The binder covers a patch of a heme-degrading monooxygenase from Bacilli where strands and helices meet. The strands offer greasy side chains mixed with asparagines, while the helices add phenylalanines, lysines and arginines.

Target sequence: MIIVTNTIKVEKGAAEHVIRQFTGANGDGHPTKDIAEVEGFLGFELWHSKPEDKDYEEVVVTSKWESEEAQRNWVKSDSFKKAHGRTKDTREQREDRKGIVGNAIARFEVVHVQNPVIVEK

Starting minibinder, 64 residues: SLSLEEVAYNAAFFYLYFGGVFEENRRQILSYLQRGEEEVRRVLREYFTDEEVEEVIREAKELQ

This is the structural model for those sequences.
């Protein structure tokens, strides 16, 4: 079981714009809706950080997969490539990338999990 | 520095979610192109259609 992260560094005030690209709030046909049906997909999360003493914010895009092979198979799939075509018409405006300073991709093996005890009333 | 595989995945990530390749990533692609265009095409084709591969390469070359 692995987690793939992309830590996107953004100018202060730009995080909401970036977050909307992953939640579908910016328009129809957001490509991530198909990910829920992909073999080996276990979850997708966005994390938002606003460090007090920095002039930037961070958005961490996370996905969890049964294996590294499952994640790579998705990113190399025809479904993933076809999703690029759906977003092609918006590329000329370039506003969607405004405020992005940089990013870092990391891959993690999940070596231990402990879940809470759920007490039902 | 990122490997060519990592550069290609990052390009595909931004292309999928933002409709284009981030400028620093285009500079990284340009750097690899100067070492050999066929290897860059081979790696990019794993993530992109053939049309998109040529578009990504063209946009990177526009930096120089």
């Amino acid at each position: 079981m692995i987690i793939v992260t992309n830590t996107i560094k953004v100018e202060k005030g730009a995080a909401e714009h970036v977050i909307r690209q992953f939640t579908g709030a910016n328009g129809d046909g957001h490509p991530t809706k198909d990910i829920a049906e992909v073999e080996g997909f276990l979850g997708f999360e966005l994390w938002h950080s606003k460090p007090e003493d920095k002039d930037y914010e961070e958005v961490v895009v996370t996905s969890k997969w049964e294996s590294e092979e499952a994640q790579r198979n998705w990113v190399k799939s025809d479904s993933f490539k076809k999703a690029h075509g759906r977003t092609k018409d918006t590329r000329e405006q370039r506003e969607d990338r405004k405020g992005i300073v940089g990013n870092a991709i990391a891959r993690f093996e999940v070596v231990h999990v402990q879940n809470p005890v759920i007490v039902e009333k | 520095s990122l490997s060519l595989e990592e550069v290609a995945y990052n390009a595909a990530f931004f292309y999928l979610y933002f409709g284009g390749v981030f400028e620093e990533n285009r500079r990284q692609i340009l750097s690899y192109l100067q070492r050999g265009e066929e290897e860059v095409r081979r790696v990019l084709r794993e993530y992109f259609t053939d049309e998109e591969v040529e578009e990504v390469i063209r946009e990177a070359k526009e930096l120089q």

Binder helix 1 makes most of the contacts, joined by loops and by helices 3 and 4. Every structure and binding effect here is computed, not measured. Each round makes replacements in the baseline, the best binder so far, and is judged against it.

## Round 1: Gly19 and Tyr47

Is p.Gly19Tyr with p.Tyr47Thr deleterious to binding? Yes, it is predicted to be, so the baseline stays. Binder Gly19 only grazes the target, while Tyr47 rests against target Val75 and Lys76. The variant cannot be placed reliably, leaving its contacts unknown, and neither replacement can be blamed alone.

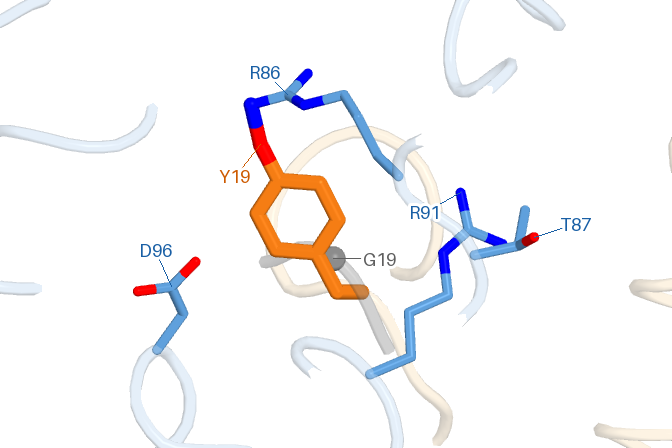
The p.Gly19Tyr site, with the old residue gray, the new one orange, and target Arg86, Thr87, Arg91 and Asp96 blue. Here and below, any dashes link polar atoms that lie close in one sampled model; a bond that most other predictions lack is treated as absent in the text.

## Round 2: Phe22

Tighter or looser binding after p.Phe22Tyr? Tighter, by prediction, and this becomes the baseline. The ring, in the loop after binder helix 1, still lies against target Ile100 and Gly102, and the residue now hydrogen-bonds to the backbone and side chain of target Asn103. The added hydroxyl probably supplies a polar anchor that phenylalanine lacks.

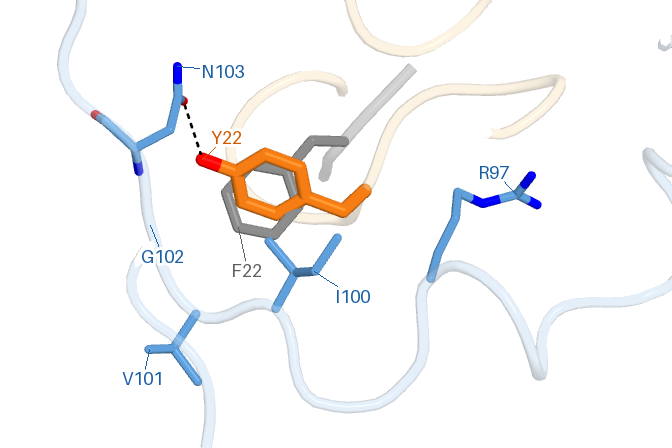
The p.Phe22Tyr site with target Ile100, Gly102 and Asn103.

## Round 3: Phe18 and Arg26

Would the binder hold on more firmly with p.Phe18Val and p.Arg26Ser? No, far less firmly in the model, so both are dropped. Phe18 in binder helix 1 nestles among target residues including Ile8, Val18, Phe22 and Ile100, while Arg26 in helix 2 sits near the like-charged target Arg94. Valine may be too small for that pocket, but the variant has no trustworthy placement and the replacements are not tested separately.

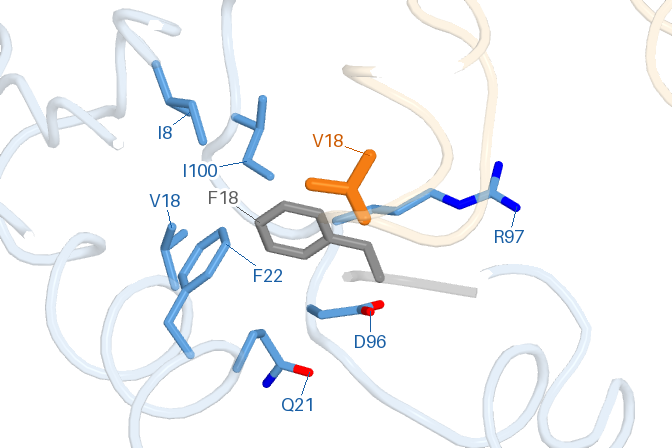
The p.Phe18Val site with target Ile8, Val18, Phe22 and Ile100.

## Round 4: Glu52

True or false: p.Glu52Gln makes a weaker binder? False, it is predicted to be stronger, and Gln52 joins the baseline. This helix 4 residue trades contact with target His84 for a hydrogen bond to the backbone of target Lys81. An amide can donate such a bond where a charged carboxylate cannot, which may explain the gain.

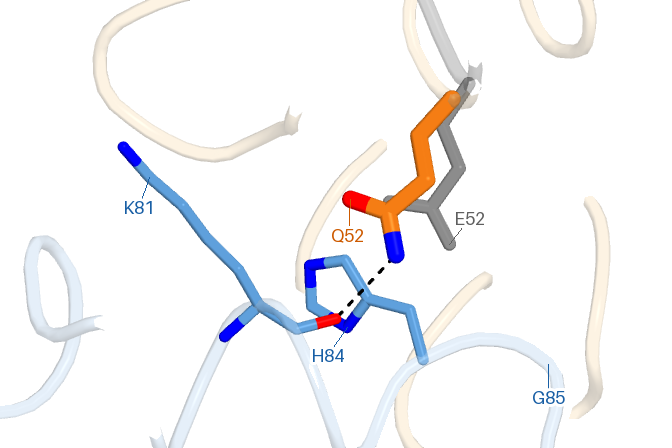
The p.Glu52Gln site with target Lys81, His84 and Gly85.

## Round 5: Gly19 and Tyr47

Frankly, is p.Gly19Gln with p.Tyr47Ile bad news? Yes, predicted binding suffers greatly, and neither is kept. Binder Gln19 still only skims the target. In helix 3, Ile47 keeps target Val75 and reaches Phe80, but loses a backbone hydrogen bond with target His84. The loop may need glycine's flexibility, or position 47 its tyrosine.

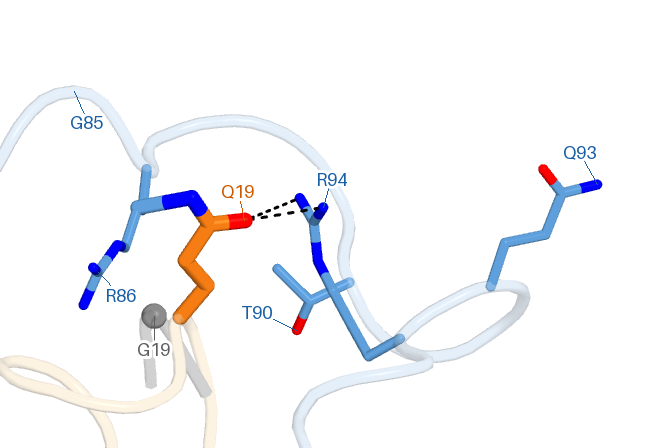
The p.Gly19Gln site with target Arg86, Thr90 and Arg94.

## Round 6: Phe48

Would you keep p.Phe48Asn or drop it? Drop it, since computed binding falls. The binder's loop phenylalanine leans on target His84, whereas asparagine hardly reaches it, and binder Tyr9 loses its hydrogen bond to target Gln71. The cost may reflect a wider shift particular to this variant.

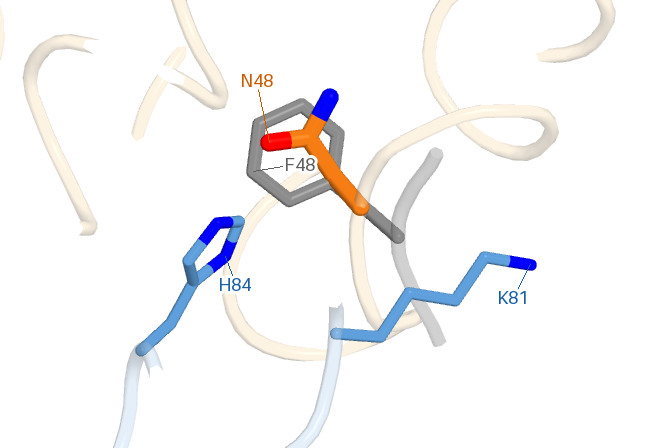
The p.Phe48Asn site with target Lys81 and His84.

## Round 7: Asn10

Does p.Asn10Asp harm binding? Yes, severely in the prediction, so the baseline stands. Asn10 in binder helix 1 hydrogen-bonds to target Asn103, but aspartate merely brushes target Ile105. Binder Phe13 also leaves target Asn6, Ile8 and Phe22. This spot appears to need a neutral hydrogen-bond donor.

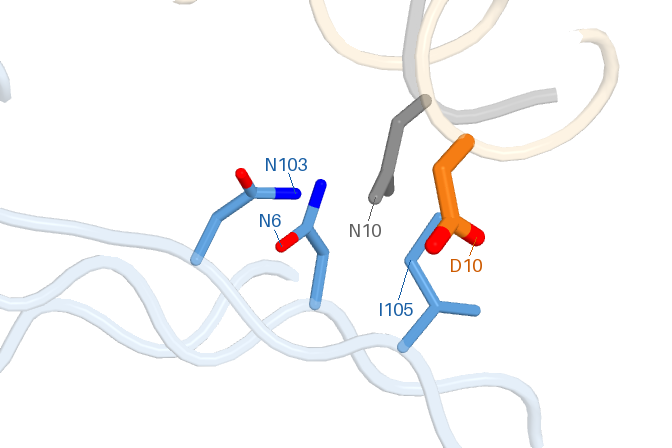
The p.Asn10Asp site with target Asn6, Asn103 and Ile105.

## Round 8: Tyr22

Does p.Tyr22Phe tighten or loosen binding? It loosens modelled binding, so tyrosine stays. The ring still meets target Ile100 and Gly102, but its hydrogen bonds to Asn103 vanish. This reversal of round 2 again points to the hydroxyl.

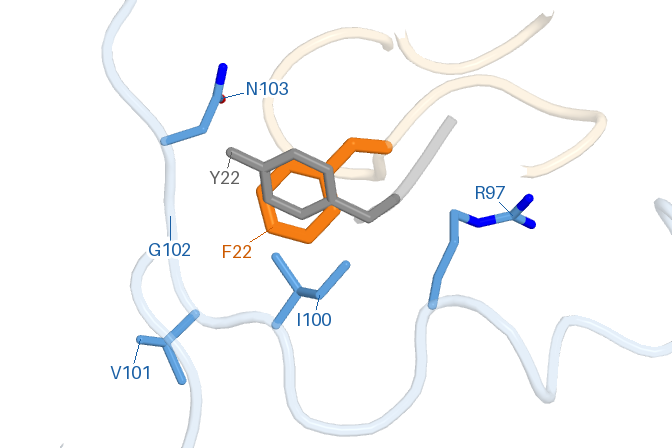
The p.Tyr22Phe site with target Ile100, Gly102 and Asn103.

## Round 9: Tyr17

Would p.Tyr17Leu give a firmer grip? No, the predicted grip is much weaker, and it is discarded. In binder helix 1, leucine keeps contact with target Phe22 but not Pro31. Binder Asn10 and Phe13 also lose contacts with the strands, suggesting that the larger ring helps seat the whole helix.

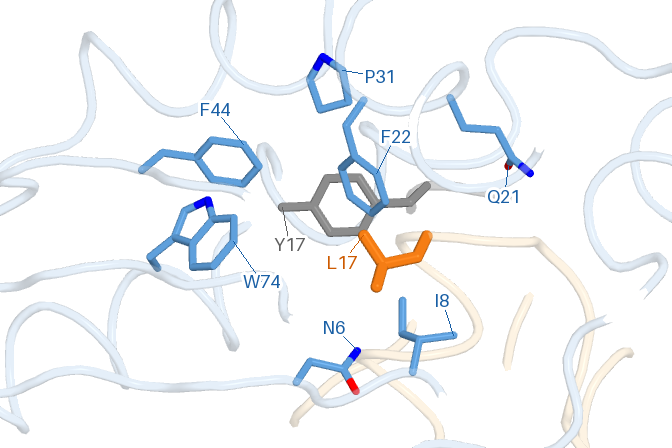
The p.Tyr17Leu site with target Phe22 and Pro31.

## Round 10: Phe18

Is it true that p.Phe18Tyr weakens binding? True, by a wide computed margin, so phenylalanine remains. Tyrosine loses target Ile8 and Val18, along with the backbone hydrogen bond to target Arg97. Its hydroxyl probably fits poorly in the greasy end of this pocket.

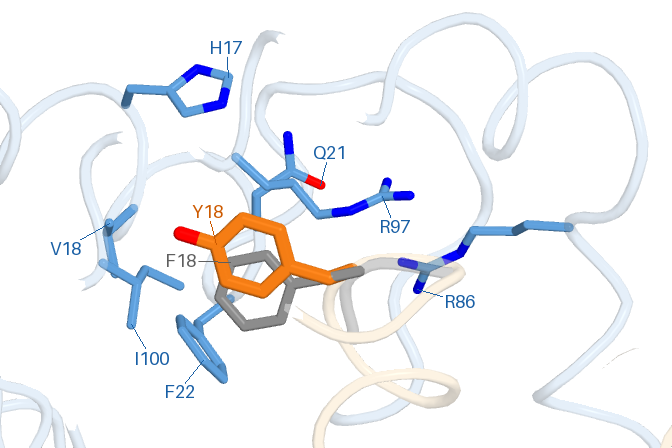
The p.Phe18Tyr site with target Val18, Gln21, Phe22, Arg97 and Ile100.

## Round 11: Phe13

Is p.Phe13Gln bad news for binding? Yes, binding is expected to suffer, and the baseline holds. Phe13 in binder helix 1 fits against target Asn6, Ile8, Phe22 and Val61. Glutamine instead meets target Val75 and Ile105 and hydrogen-bonds to Gln71. That bond and new salt bridges elsewhere apparently cannot repay the lost aromatic packing.

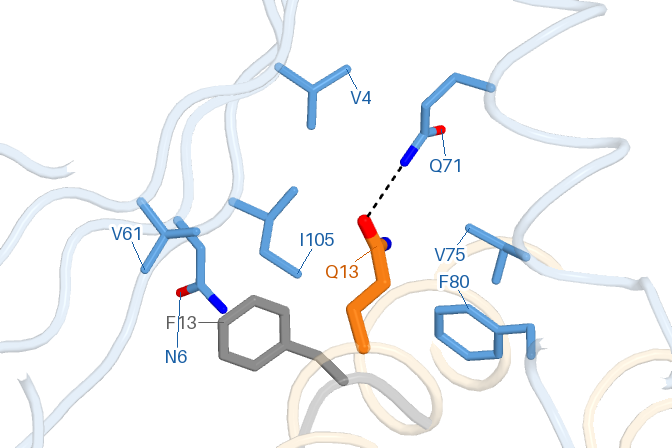
The p.Phe13Gln site with target Asn6, Val61, Gln71, Val75 and Ile105.

## Round 12: Phe14

Keep p.Phe14Ala or let it go? Let it go, as predicted binding drops sharply. Phe14 in binder helix 1 lies against target Asn103, while alanine finds no lasting partner. Binder Asn10 and Phe13 lose strand contacts too, so the ring may brace its neighbours.

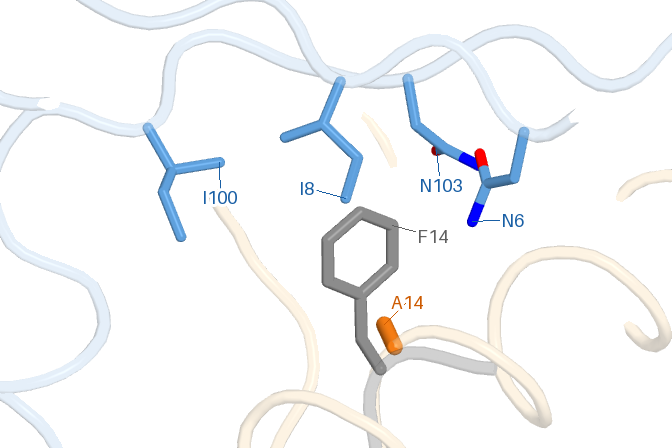
The p.Phe14Ala site with target Ile8, Ile100 and Asn103.

## Round 13: Tyr22 and Glu59

Are p.Tyr22Phe and p.Glu59Leu deleterious together? Yes, in the model, and both are set aside. Binder position 22 loses target Gly102 and its hydrogen bonds to Asn103. Position 59 in helix 4 has no stable target contact before or after. Round 8 suggests that the missing hydroxyl is enough to explain the decline.

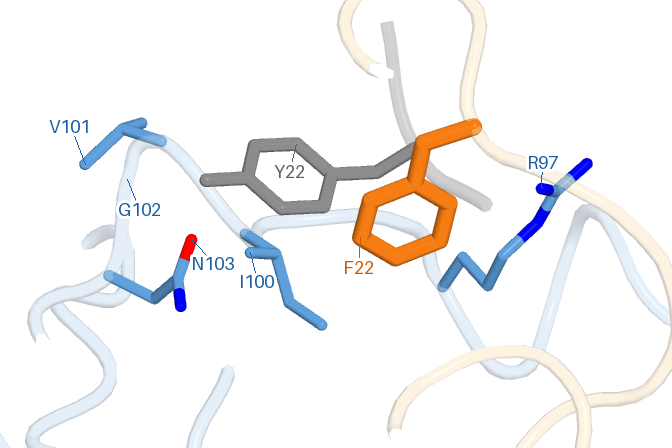
The p.Tyr22Phe site with target Ile100, Gly102 and Asn103.

## Round 14: Tyr22

Tighter or looser with p.Tyr22Thr? Far looser, by prediction, so the baseline is unchanged. Threonine touches target Gly102 but loses Ile100 and the bonds to Asn103. A hydroxyl seems useful here only when a ring carries it far enough and adds packing of its own.

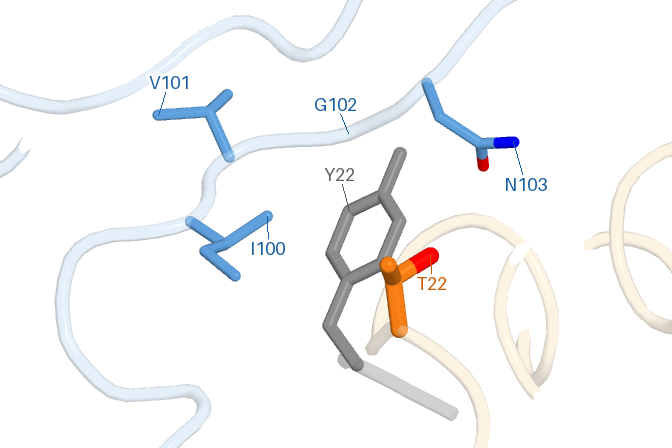
The p.Tyr22Thr site with target Ile100, Gly102 and Asn103.

## Round 15: Gly20 and Arg45

Would p.Gly20Gln with p.Arg45Glu hold the target more firmly? No, less firmly as computed, and neither carries forward. Binder loop residue Gln20 gains a hydrogen bond to target Arg94, and position 45 in helix 3 keeps its backbone bond to target Lys81. However, binder Phe18 and Val21 lose backbone bonds to target Arg97. That may outweigh the gain, though either replacement could be responsible.

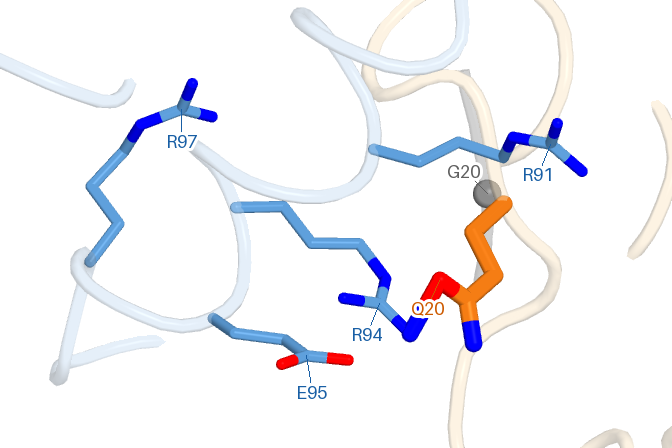
The p.Gly20Gln site with target Arg94 and Arg97.

## Round 16: Leu16

True or false: p.Leu16Ala weakens the binder? False, predicted binding barely shifts, and the baseline keeps leucine. Leu16 in binder helix 1 touches target Pro31, Trp74, Phe80, Ala83 and His84, while alanine retains only Phe80. A well-connected side chain can apparently contribute little overall.

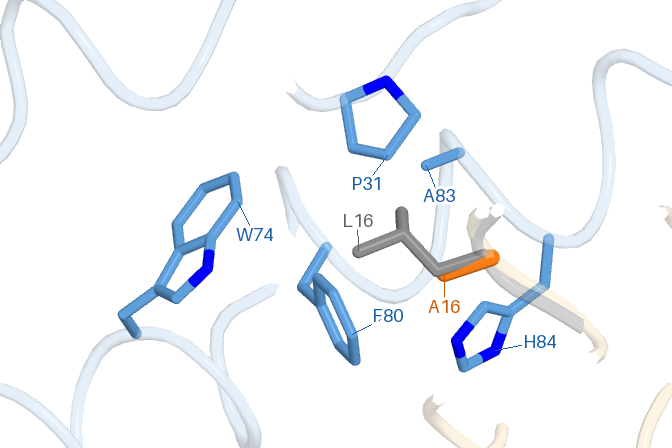
The p.Leu16Ala site with target Pro31, Trp74, Phe80, Ala83 and His84.

## Round 17: Val21

Honestly, is p.Val21Pro bad news? No, good news: predicted binding rises, and Pro21 enters the baseline. This loop position keeps its backbone hydrogen bond to target Arg97, while binder Tyr22 gains packing against target Asn103, and binder Glu59 against target Thr90. Proline restricts backbone motion and may hold the loop in a suitable shape.

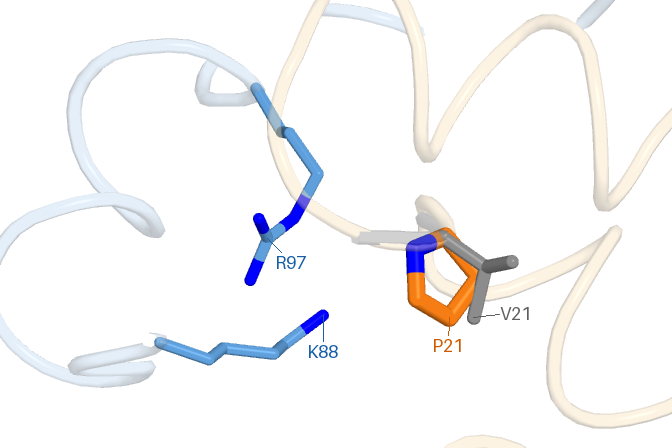
The p.Val21Pro site with target Lys88 and Arg97.

## Round 18: Leu16 and Phe48

Would you keep or drop p.Leu16Ala with p.Phe48Gln? Keep both, since modelled binding improves. Binder Ala16 still touches target Phe80 and His84, though a backbone bond to His84 goes, and binder Gln48 leaves His84 to graze target Lys81. Binder Arg58 gains a hydrogen bond to target Thr90 but nears the like-charged Arg91. These contacts do not clearly explain the gain. Alanine alone is neutral on an earlier baseline, which hints at a role for Gln48 without isolating it.

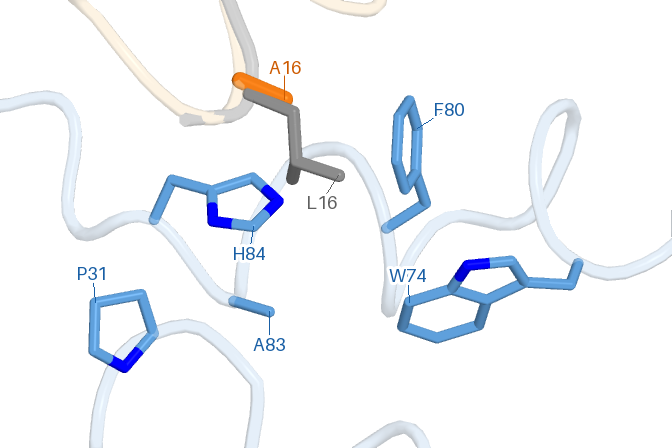
The p.Leu16Ala site with target Phe80 and His84.

## The resulting design

Which design comes out best? It carries p.Leu16Ala, p.Val21Pro, p.Phe22Tyr, p.Phe48Gln and p.Glu52Gln. It is predicted to bind far better than the start, with a confidently modelled interface.

Final sequence: SLSLEEVAYNAAFFYAYFGGPYEENRRQILSYLQRGEEEVRRVLREYQTDEQVEEVIREAKELQ

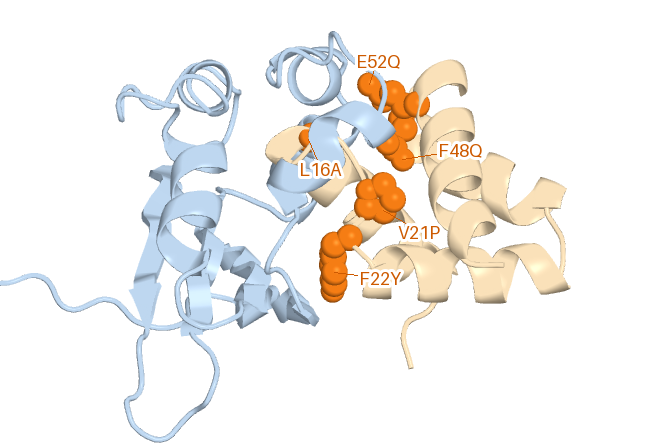
The whole final complex, with the target pale blue, the binder pale orange, and side chains that differ from the start as orange spheres.

## What does this target want from a binder?

The predictions favor an aromatic face on binder helix 1. Phe13 and Phe18 fill the greasy surface around target Ile8 and Phe22, supported by binder Phe14 and Tyr17. Target Asn103 is best served by a neutral amide at binder position 10 and by tyrosine, with both ring and hydroxyl, at 22. Proline is favored at 21, in a loop whose backbone bonds to target Arg97, and glutamine over glutamate at 52.

Binder position 16 tolerates alanine. Position 48 depends on the residue or its context, since asparagine alone fares worse while glutamine paired with Ala16 fares better. Binder Gly19, Gly20 and Tyr47 seem safest left alone, although that evidence comes only from paired replacements. Above all, the predictions argue against shrinking the aromatics at 13, 14, 17 and 22, adding a hydroxyl at 18, or placing aspartate at 10.